Client: The target is the cleavage/polyadenylation specificity factor A subunit C-terminal domain-containing protein from the Terrabacteria group.

Target sequence, possibly a single domain: MVATGPKSSKTATNEYRISIEGNPYPHALALINPAGDNLNIKRHGFTGPLGQLLSLKYTVYDDANEKLFTVVDGGFSNMPRVALIIEHKEVAVFDYGLNRLEMKCVTNIPNYTIKGNFLFGDYDIFSQREVKLSSVVVLQCDKQSCFSIQVLDKAELAAAIGIPTAIALLRARIEEHLE

Starting minibinder: MTYEEQFDKALEIFEKYEPKDPELLAKQLAPVFKDIQTDPDAPKKLLKIFKKYFPKKEAKFLVDFIYGN

Predicted structure:
């Protein structure tokens, strides 16, 4: 469901919502700003039957149309892997397998901490300095994953919404596998 | 190489060699992907399929990309 009813922005200071539709893969990603315009997303990848099996890349732009972050939704439903890139650096890599349920960061990275069960529940994202960047709540939608992101630190907006975006894509792949 | 750079290279490989029958390629890949976490022979099966459409070096790269190597 897209929030199209009466404006509710009075209480949301910096809320974004992630909506992922399309099951099975590939998913249609939307980043919704209830207080303004949705973020622009450019999708790259394979089309047709290969697109159901192979990776996708999403580039997300801010309201000034500047690149905010890129996510590469790679791997496949049975071995999901998503990478978050901010300013040409691989900020986070999420790699889920039979024995992996943890965030994996590669060498070029500001570190972040995720507190909570990010694969199945709500969670918070912290910077290296333990500043809470965002708080993420699972929304109940008719279909697949909907999430509310409360941004608490706009100085790191790309990470505050980029990390939840990468996690949402990862969760959608995991949910596809479990079905 | 970052995962984004690997993704971009994978797309370049597909653009350069333009598999003749992408529907057949997808049909061949799908059963391997279904068992990819539990089949220890999945990398070899993927390589065999990709070598039908791409030179050996590029086929190996695509398998490594799928496994995140």
């Amino acid at each position: 469901m897209v929030a199209t009813g009466p404006k509710s922005s009075k209480t949301a200071t910096n809320e974004y919502r992630i909506s992922i539709e399309g099951n099975p893969y590939p998913h249609a990603l939307a980043l919704i700003n209830p207080a303004g315009d949705n973020l622009n997303i450019k999708r790259h990848g394979f089309t047709g039957p290969l697109g159901q099996l192979l990776s996708l890349k999403y580039t997300v732009y801010d309201d000034a149309n500047e690149k905010l972050f890129t996510v590469v939704d790679g791997g496949f439903s049975n071995m999901p892997r998503v990478a978050l890139i901010i300013e040409h650096k691989e900020v986070a890599v999420f790699d889920y397998g039979l024995n992996r349920l943890e965030m994996k960061c590669v060498t070029n990275i500001p570190n972040y901490t995720i507190k909570g069960n990010f694969l199945f529940g709500d969670y918070d994202i912290f910077s290296q300095r333990e500043v809470k960047l965002s708080s993420v709540v699972v929304l109940q939608c008719d279909k697949q994953s909907c999430f509310s992101i409360q941004v608490l630190d706009k100085a790191e907006l790309a990470a505050a919404i980029g990390i939840p975006t990468a996690i949402a894509l990862l969760r959608a792949r995991i949910e596809e596998h479990l079905e | 190489m970052t995962y984004e750079e690997q993704f971009d290279k994978a797309l370049e490989i597909f653009e350069k060699y333009e598999p003749k029958d992408p529907e057949l390629l997808a049909k061949q890949l799908a059963p391997v992907f279904k068992d990819i976490q539990t089949d220890p022979d999945a990398p070899k099966k993927l390589l065999k399929i990709f070598k039908k459409y791409f030179p050996k070096k590029e086929a190996k790269f695509l398998v490594d990309f799928i496994y995140g190597n």

Consultant: Every structure and every verdict on binding here is predicted rather than measured.

Client: What does F7I/G68N do to the binder?

Consultant: The predicted effect is strongly negative. Binder F7, in helix 1, lies against target H44, S55, L56, K57 and V72, while G68 only grazes target R81. The mutant has no reliable placement. Isoleucine may cover too little of the ring's patch, though either mutation could be responsible.

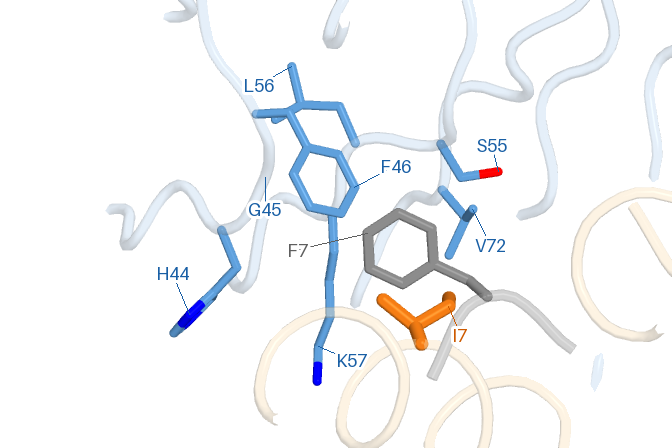
F7I near target H44, S55, L56 and K57, with the old side chain gray, the new one orange and target residues blue. These views use one predicted model apiece and draw its polar contacts as dashes; the text follows the consensus of the predictions, so the two can differ.

Client: And Y3W/F7Q?

Consultant: This pair also has a strongly negative predicted effect, with no dependable bound structure. Binder Y3 normally rests on target V72, G74, R81 and A83. Tryptophan might crowd that site, and polar glutamine may be a poor substitute for the F7 ring.

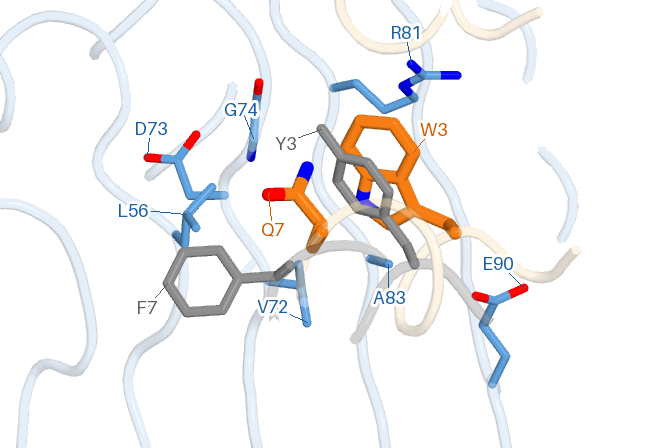
Y3W/F7Q beside target L56, V72, R81 and A83.

Client: How does L29M/I36L fare?

Consultant: Its predicted effect is neutral, so the starting design remains the incumbent. Binder M29 settles against target L53 and L54, where leucine made only glancing contacts. Binder residue 36 shifts from target N78 to F76, and binder F65 loses target S55.

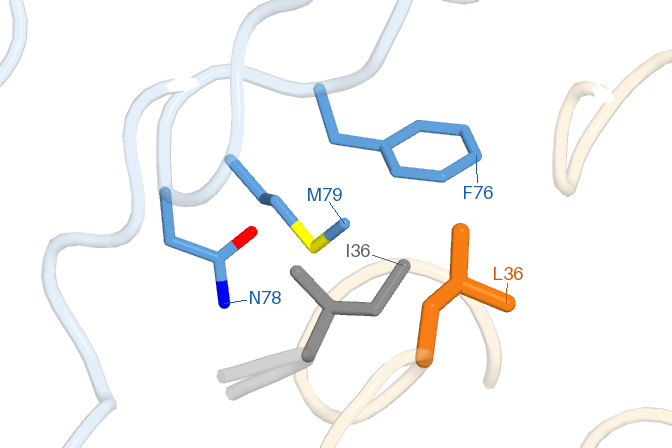
I36L with target F76, N78 and M79.

Client: What about F14L/I66W?

Consultant: The prediction is sharply negative. Binder F14 sits among the hydrophobic target residues F46, L50 and L54, and binder I66 meets target F76. The mutant cannot be placed with confidence. Shrinking one side chain while enlarging the other plausibly spoils the fit.

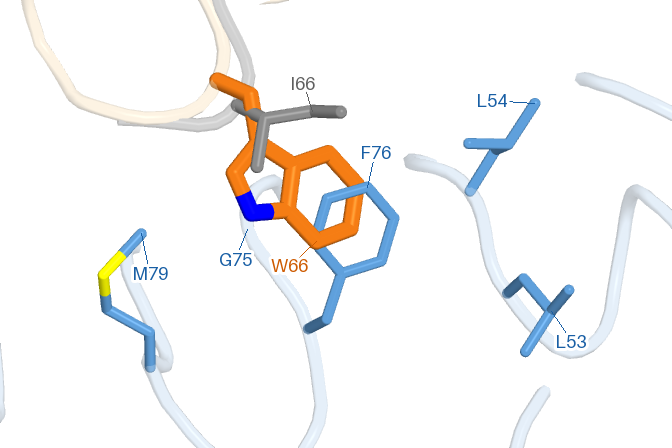
I66W, overlaid on the earlier design's pose, near target L54, F76 and M79.

Client: What happens with F14A/F65Y?

Consultant: Again the predicted effect is strongly negative, and the binding geometry is uncertain. Alanine removes the ring that reaches target F46, L50 and L54, while tyrosine adds a hydroxyl to a ring beside target S55. Both mutants that shrink binder F14 fare badly, which suggests its bulk matters, although neither isolates it.

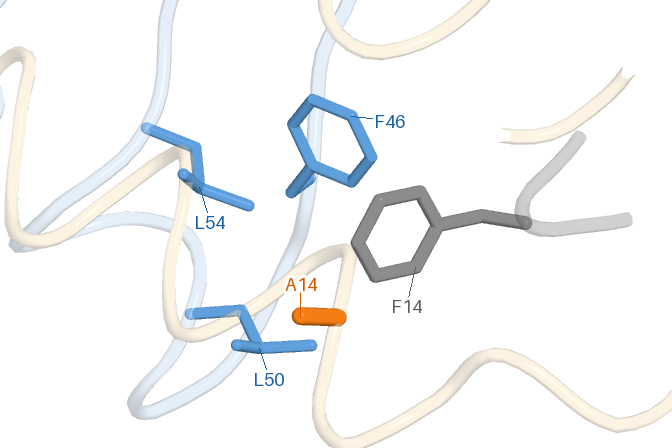
F14A, overlaid on the earlier design's pose, with target F46, L50 and L54.

Client: And A26G/F33M?

Consultant: The predicted effect is neutral, and neither mutation is kept. Glycine gives up the packing of binder A26 against target P49 and L50. Binder M33 retains target L53 and F76 but loses L54, which binder I66 picks up. A flexible hydrophobic side chain seems an adequate replacement for this ring.

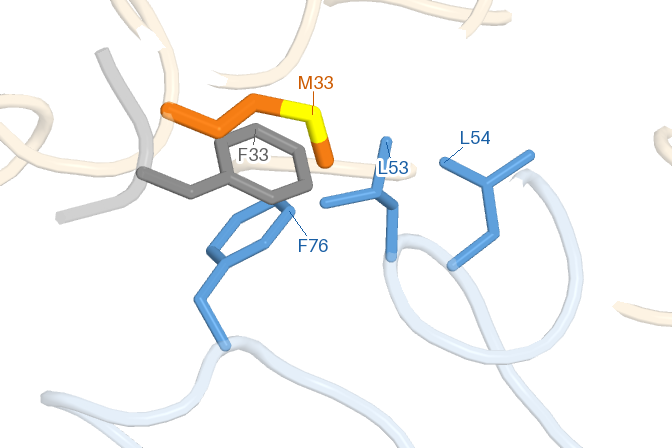
F33M beside target L53, L54 and F76.

Client: What comes of Y3T/L11M?

Consultant: A large positive effect is predicted, and this mutant becomes the incumbent. Binder T3 keeps tyrosine's contacts with target V72 and A83 and its backbone hydrogen bond to target E90. It trades a bond to the target G75 backbone for new ones to R81 and E90. Binder M11 touches target G45 and F46, just as leucine does. A small hydroxyl side chain bonding to two charged neighbours is the likelier explanation, but methionine may contribute.

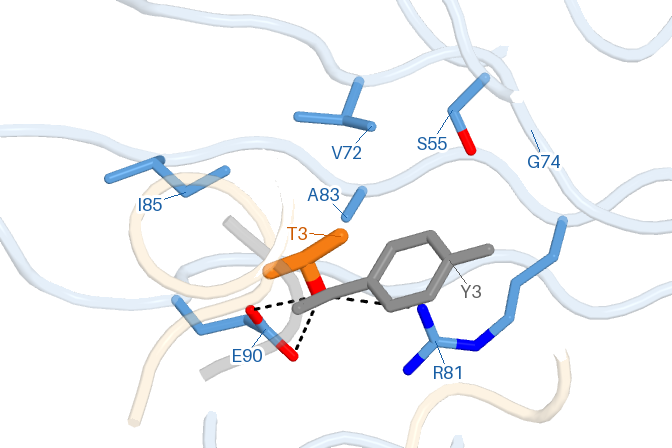
Y3T among target V72, R81, A83 and E90.

Client: From there, what does I13M/Q37N do?

Consultant: It comes out neutral in the prediction, so the incumbent stays. Binder residue 13 has no lasting target contact either way. Binder Q37 hydrogen-bonds to target N78 and touches M79, whereas the shorter asparagine bonds to the N78 backbone. Binder Y67 takes up contact with target M79.

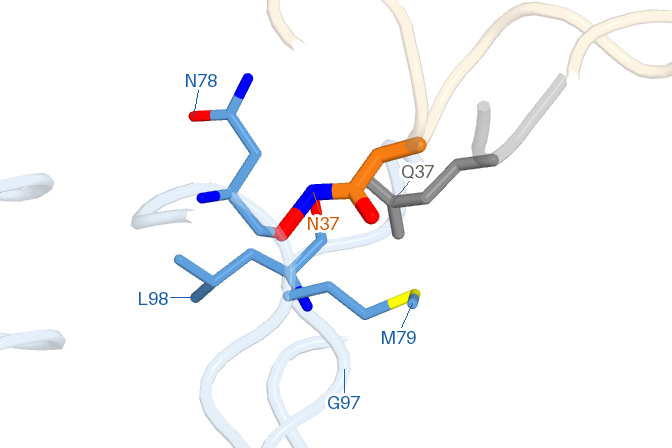
Q37N near target N78, M79 and L98.

Client: How about K27E/F33L?

Consultant: Essentially no effect is predicted, and the pair is set aside. The charge reversal at binder position 27 involves no steady contact with the target. Binder L33 keeps target F76 and lets go of L53, so that contact appears dispensable here.

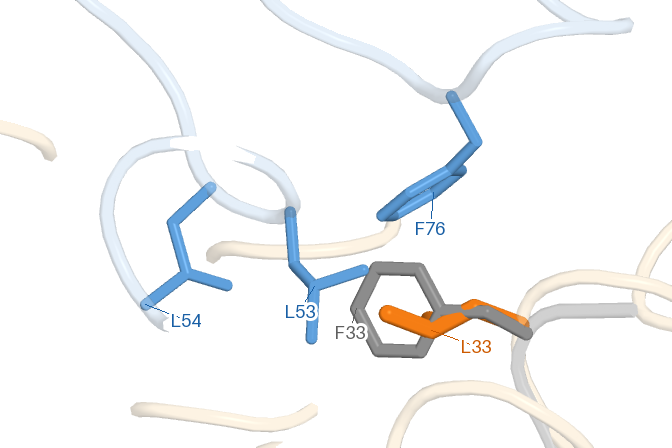
F33L with target L53, L54 and F76.

Client: And E4K/I66V?

Consultant: The predicted effect is heavily negative, with no trustworthy pose. Binder E4 forms salt bridges with target K57 and K67 and a hydrogen bond to T70. Lysine would face two like charges, making repulsion a reasonable inference. Valine also shortens the binder side chain that reaches target L54 and F76.

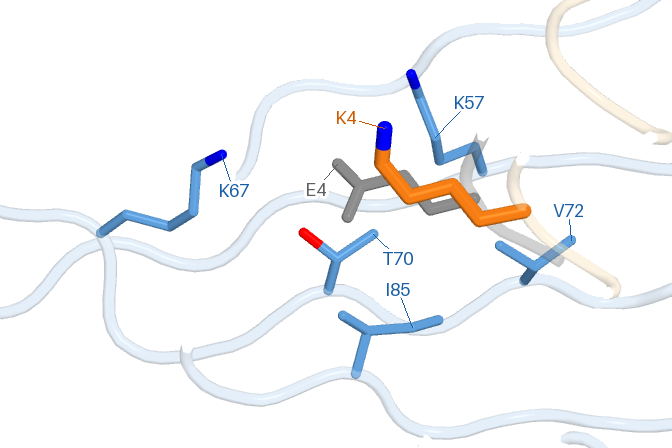
E4K beside target K57, K67 and T70.

Client: What does P31A/Q37N give?

Consultant: Its predicted effect is positive, and both mutations join the incumbent. Binder N37 keeps contact with target M79 and hydrogen-bonds to the backbone of target L98, in place of glutamine's bond to N78. Binder residue 31 makes no stable contact before or after, but replacing proline may steady helix 2. Since Q37N is neutral alongside I13M, it cannot simply take the credit.

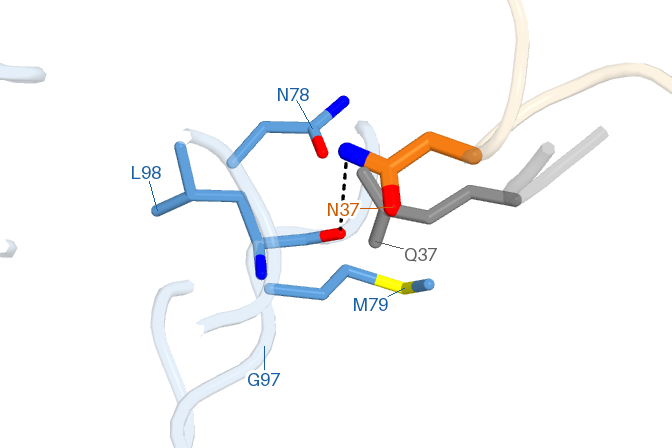
Q37N with target N78, M79, G97 and L98.

Client: What about T3Y/F61V?

Consultant: That is strongly negative in the prediction. The restored tyrosine bonds to target S55 and the G75 backbone, but lacks threonine's side-chain bonds to target R81 and E90. Binder A26 and I66 also lose target L50 and L54, respectively. This fits a preference for threonine, although F61V, which has no regular target contact, could disturb the binder's own packing.

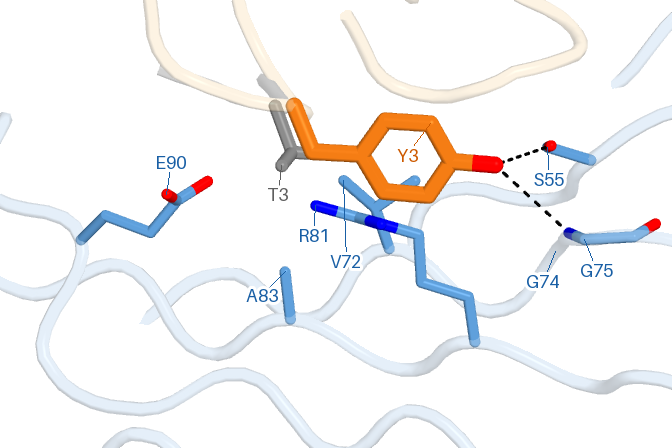
T3Y among target S55, G75, R81 and E90.

Client: And T3I/F33I?

Consultant: Here too a large negative effect is predicted. Binder I3 lies against target V72, R81, A83, E90 and V93 and keeps the backbone bond, but has no hydroxyl to offer R81 and E90. Binder I33 holds target F76 and loses L53. The neutral F33L mutant loses L53 too, so suspicion falls more on position 3, though isoleucine's branching may also suit helix 2 poorly.

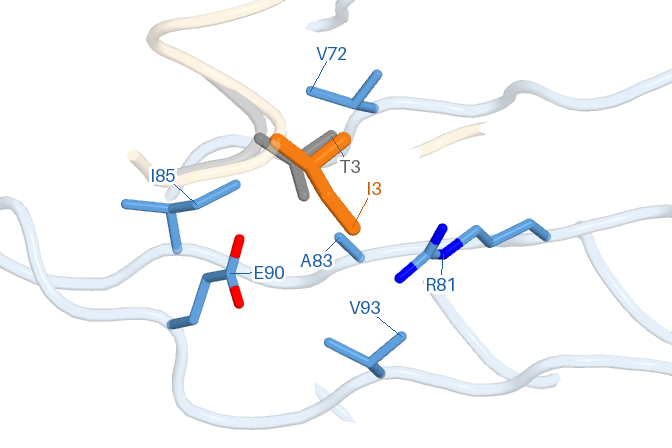
T3I beside target V72, R81, E90 and V93.

Client: How does E23Q/L29R turn out?

Consultant: The predicted effect is negative. Binder R29 hydrogen-bonds to the backbones of target L50 and Q52, where leucine only brushes the surface. However, binder residues 23 and 26 lose target P49, binder L25 loses target L50, and binder T3 loses its bond to target R81. Accommodating arginine may cost more than the new contacts return.

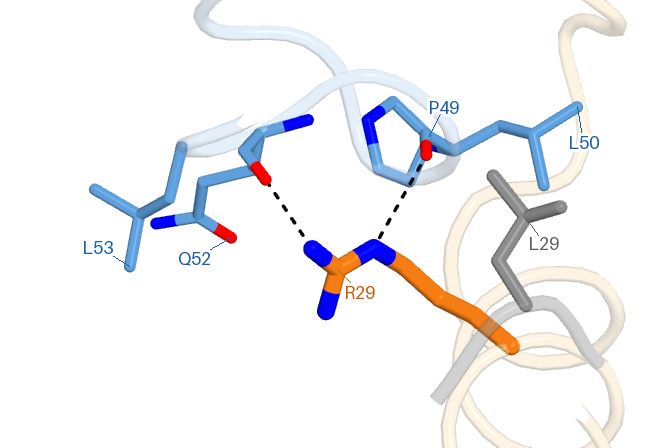
L29R near target P49, L50 and Q52, with the old binder overlaid on the new pose.

Client: What follows from T2R/F33V?

Consultant: A strongly negative predicted effect, without a convincing bound arrangement. Binder T2 lightly touches target I85, H88, K89 and E90, where arginine would add bulk and positive charge. Valine may be too short to do the work of binder F33 at target F76. The two possibilities cannot be separated.

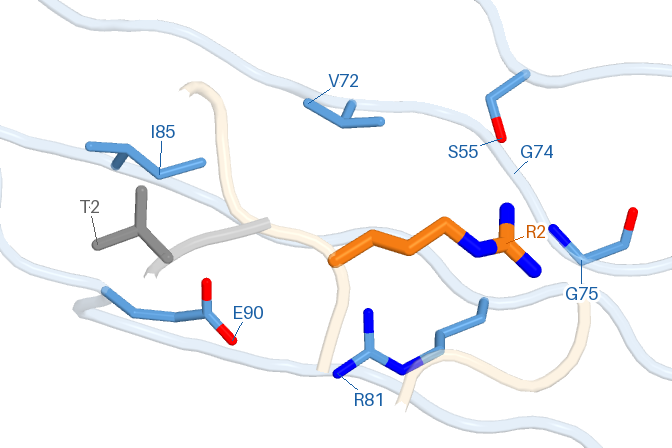
T2R, overlaid on the earlier design's pose, with target R81, I85 and E90.

Client: And F7N/N37I?

Consultant: The prediction is steeply negative, and the mutant finds no reliable position. Small, polar asparagine replaces a ring spanning target H44, F46, S55, L56 and K57, while isoleucine's side chain cannot bond to the target L98 backbone. Every mutant replacing binder F7 fares badly, though always with a second mutation.

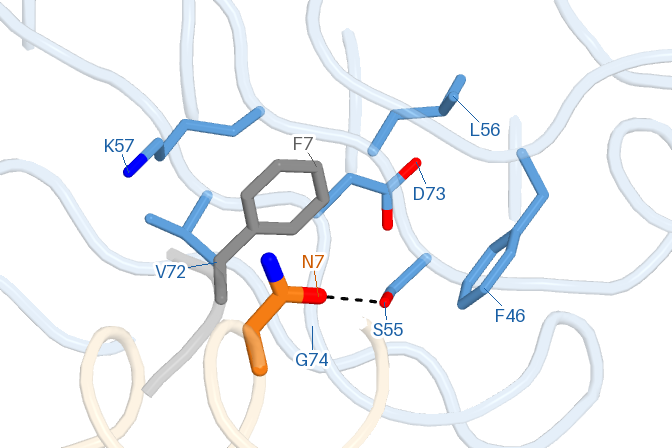
F7N near target F46, S55, L56 and K57.

Client: What does L29V/I36F do?

Consultant: Its predicted effect is negative. Binder V29 makes firmer contact than leucine with target L50 and L53, and binder F36 adds target M79 to F76. Binder Y67 loses target F76, perhaps displaced by the new ring, but the contacts do not clearly explain the decline.

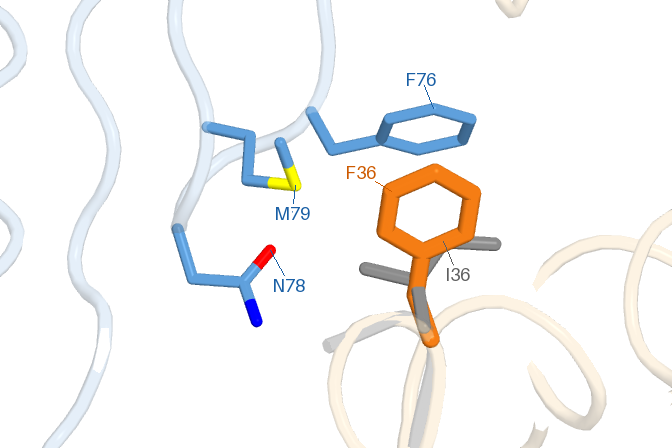
I36F beside target F76, N78 and M79.

Client: Which design is best overall?

Consultant: The incumbent carrying Y3T/L11M/P31A/Q37N. Relative to the start, the predicted effect is strongly positive, and its interface is modelled with confidence.

Final sequence: MTTEEQFDKAMEIFEKYEPKDPELLAKQLAAVFKDINTDPDAPKKLLKIFKKYFPKKEAKFLVDFIYGN

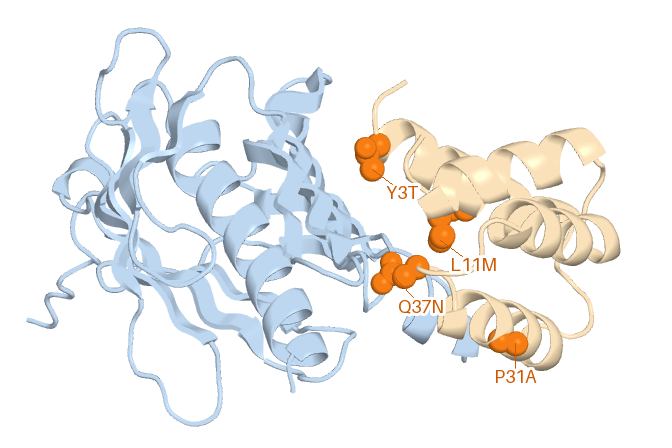
The final complex, with the target pale blue, the binder pale orange and side chains that differ from the start as orange spheres.

Client: So what does this target want from a binder?

Consultant: In binder helix 1, the predictions favor threonine at position 3, bonding to target R81 and E90, and acidic residues at 4 and 8 facing target K57, with E4 also reaching target K67. They favor keeping phenylalanine at binder positions 7 and 14, against the target surface around F46, L50 and L56, with methionine at 11 between them.

Target L53, L54 and F76 take hydrophobic side chains from binder positions 33, 36, 66 and 67. Position 33 appears to tolerate methionine or leucine. The preferred binder also pairs alanine at 31 with asparagine at 37, which reaches the target L98 backbone.

Because the mutations come in pairs, the warnings are inferences. The predictions discourage smaller side chains at binder positions 7 and 14, positive charge at 2, 4 or 29, bulky or nonpolar replacements for T3, beta-branched residues at 33, and large rings at 36 or 66.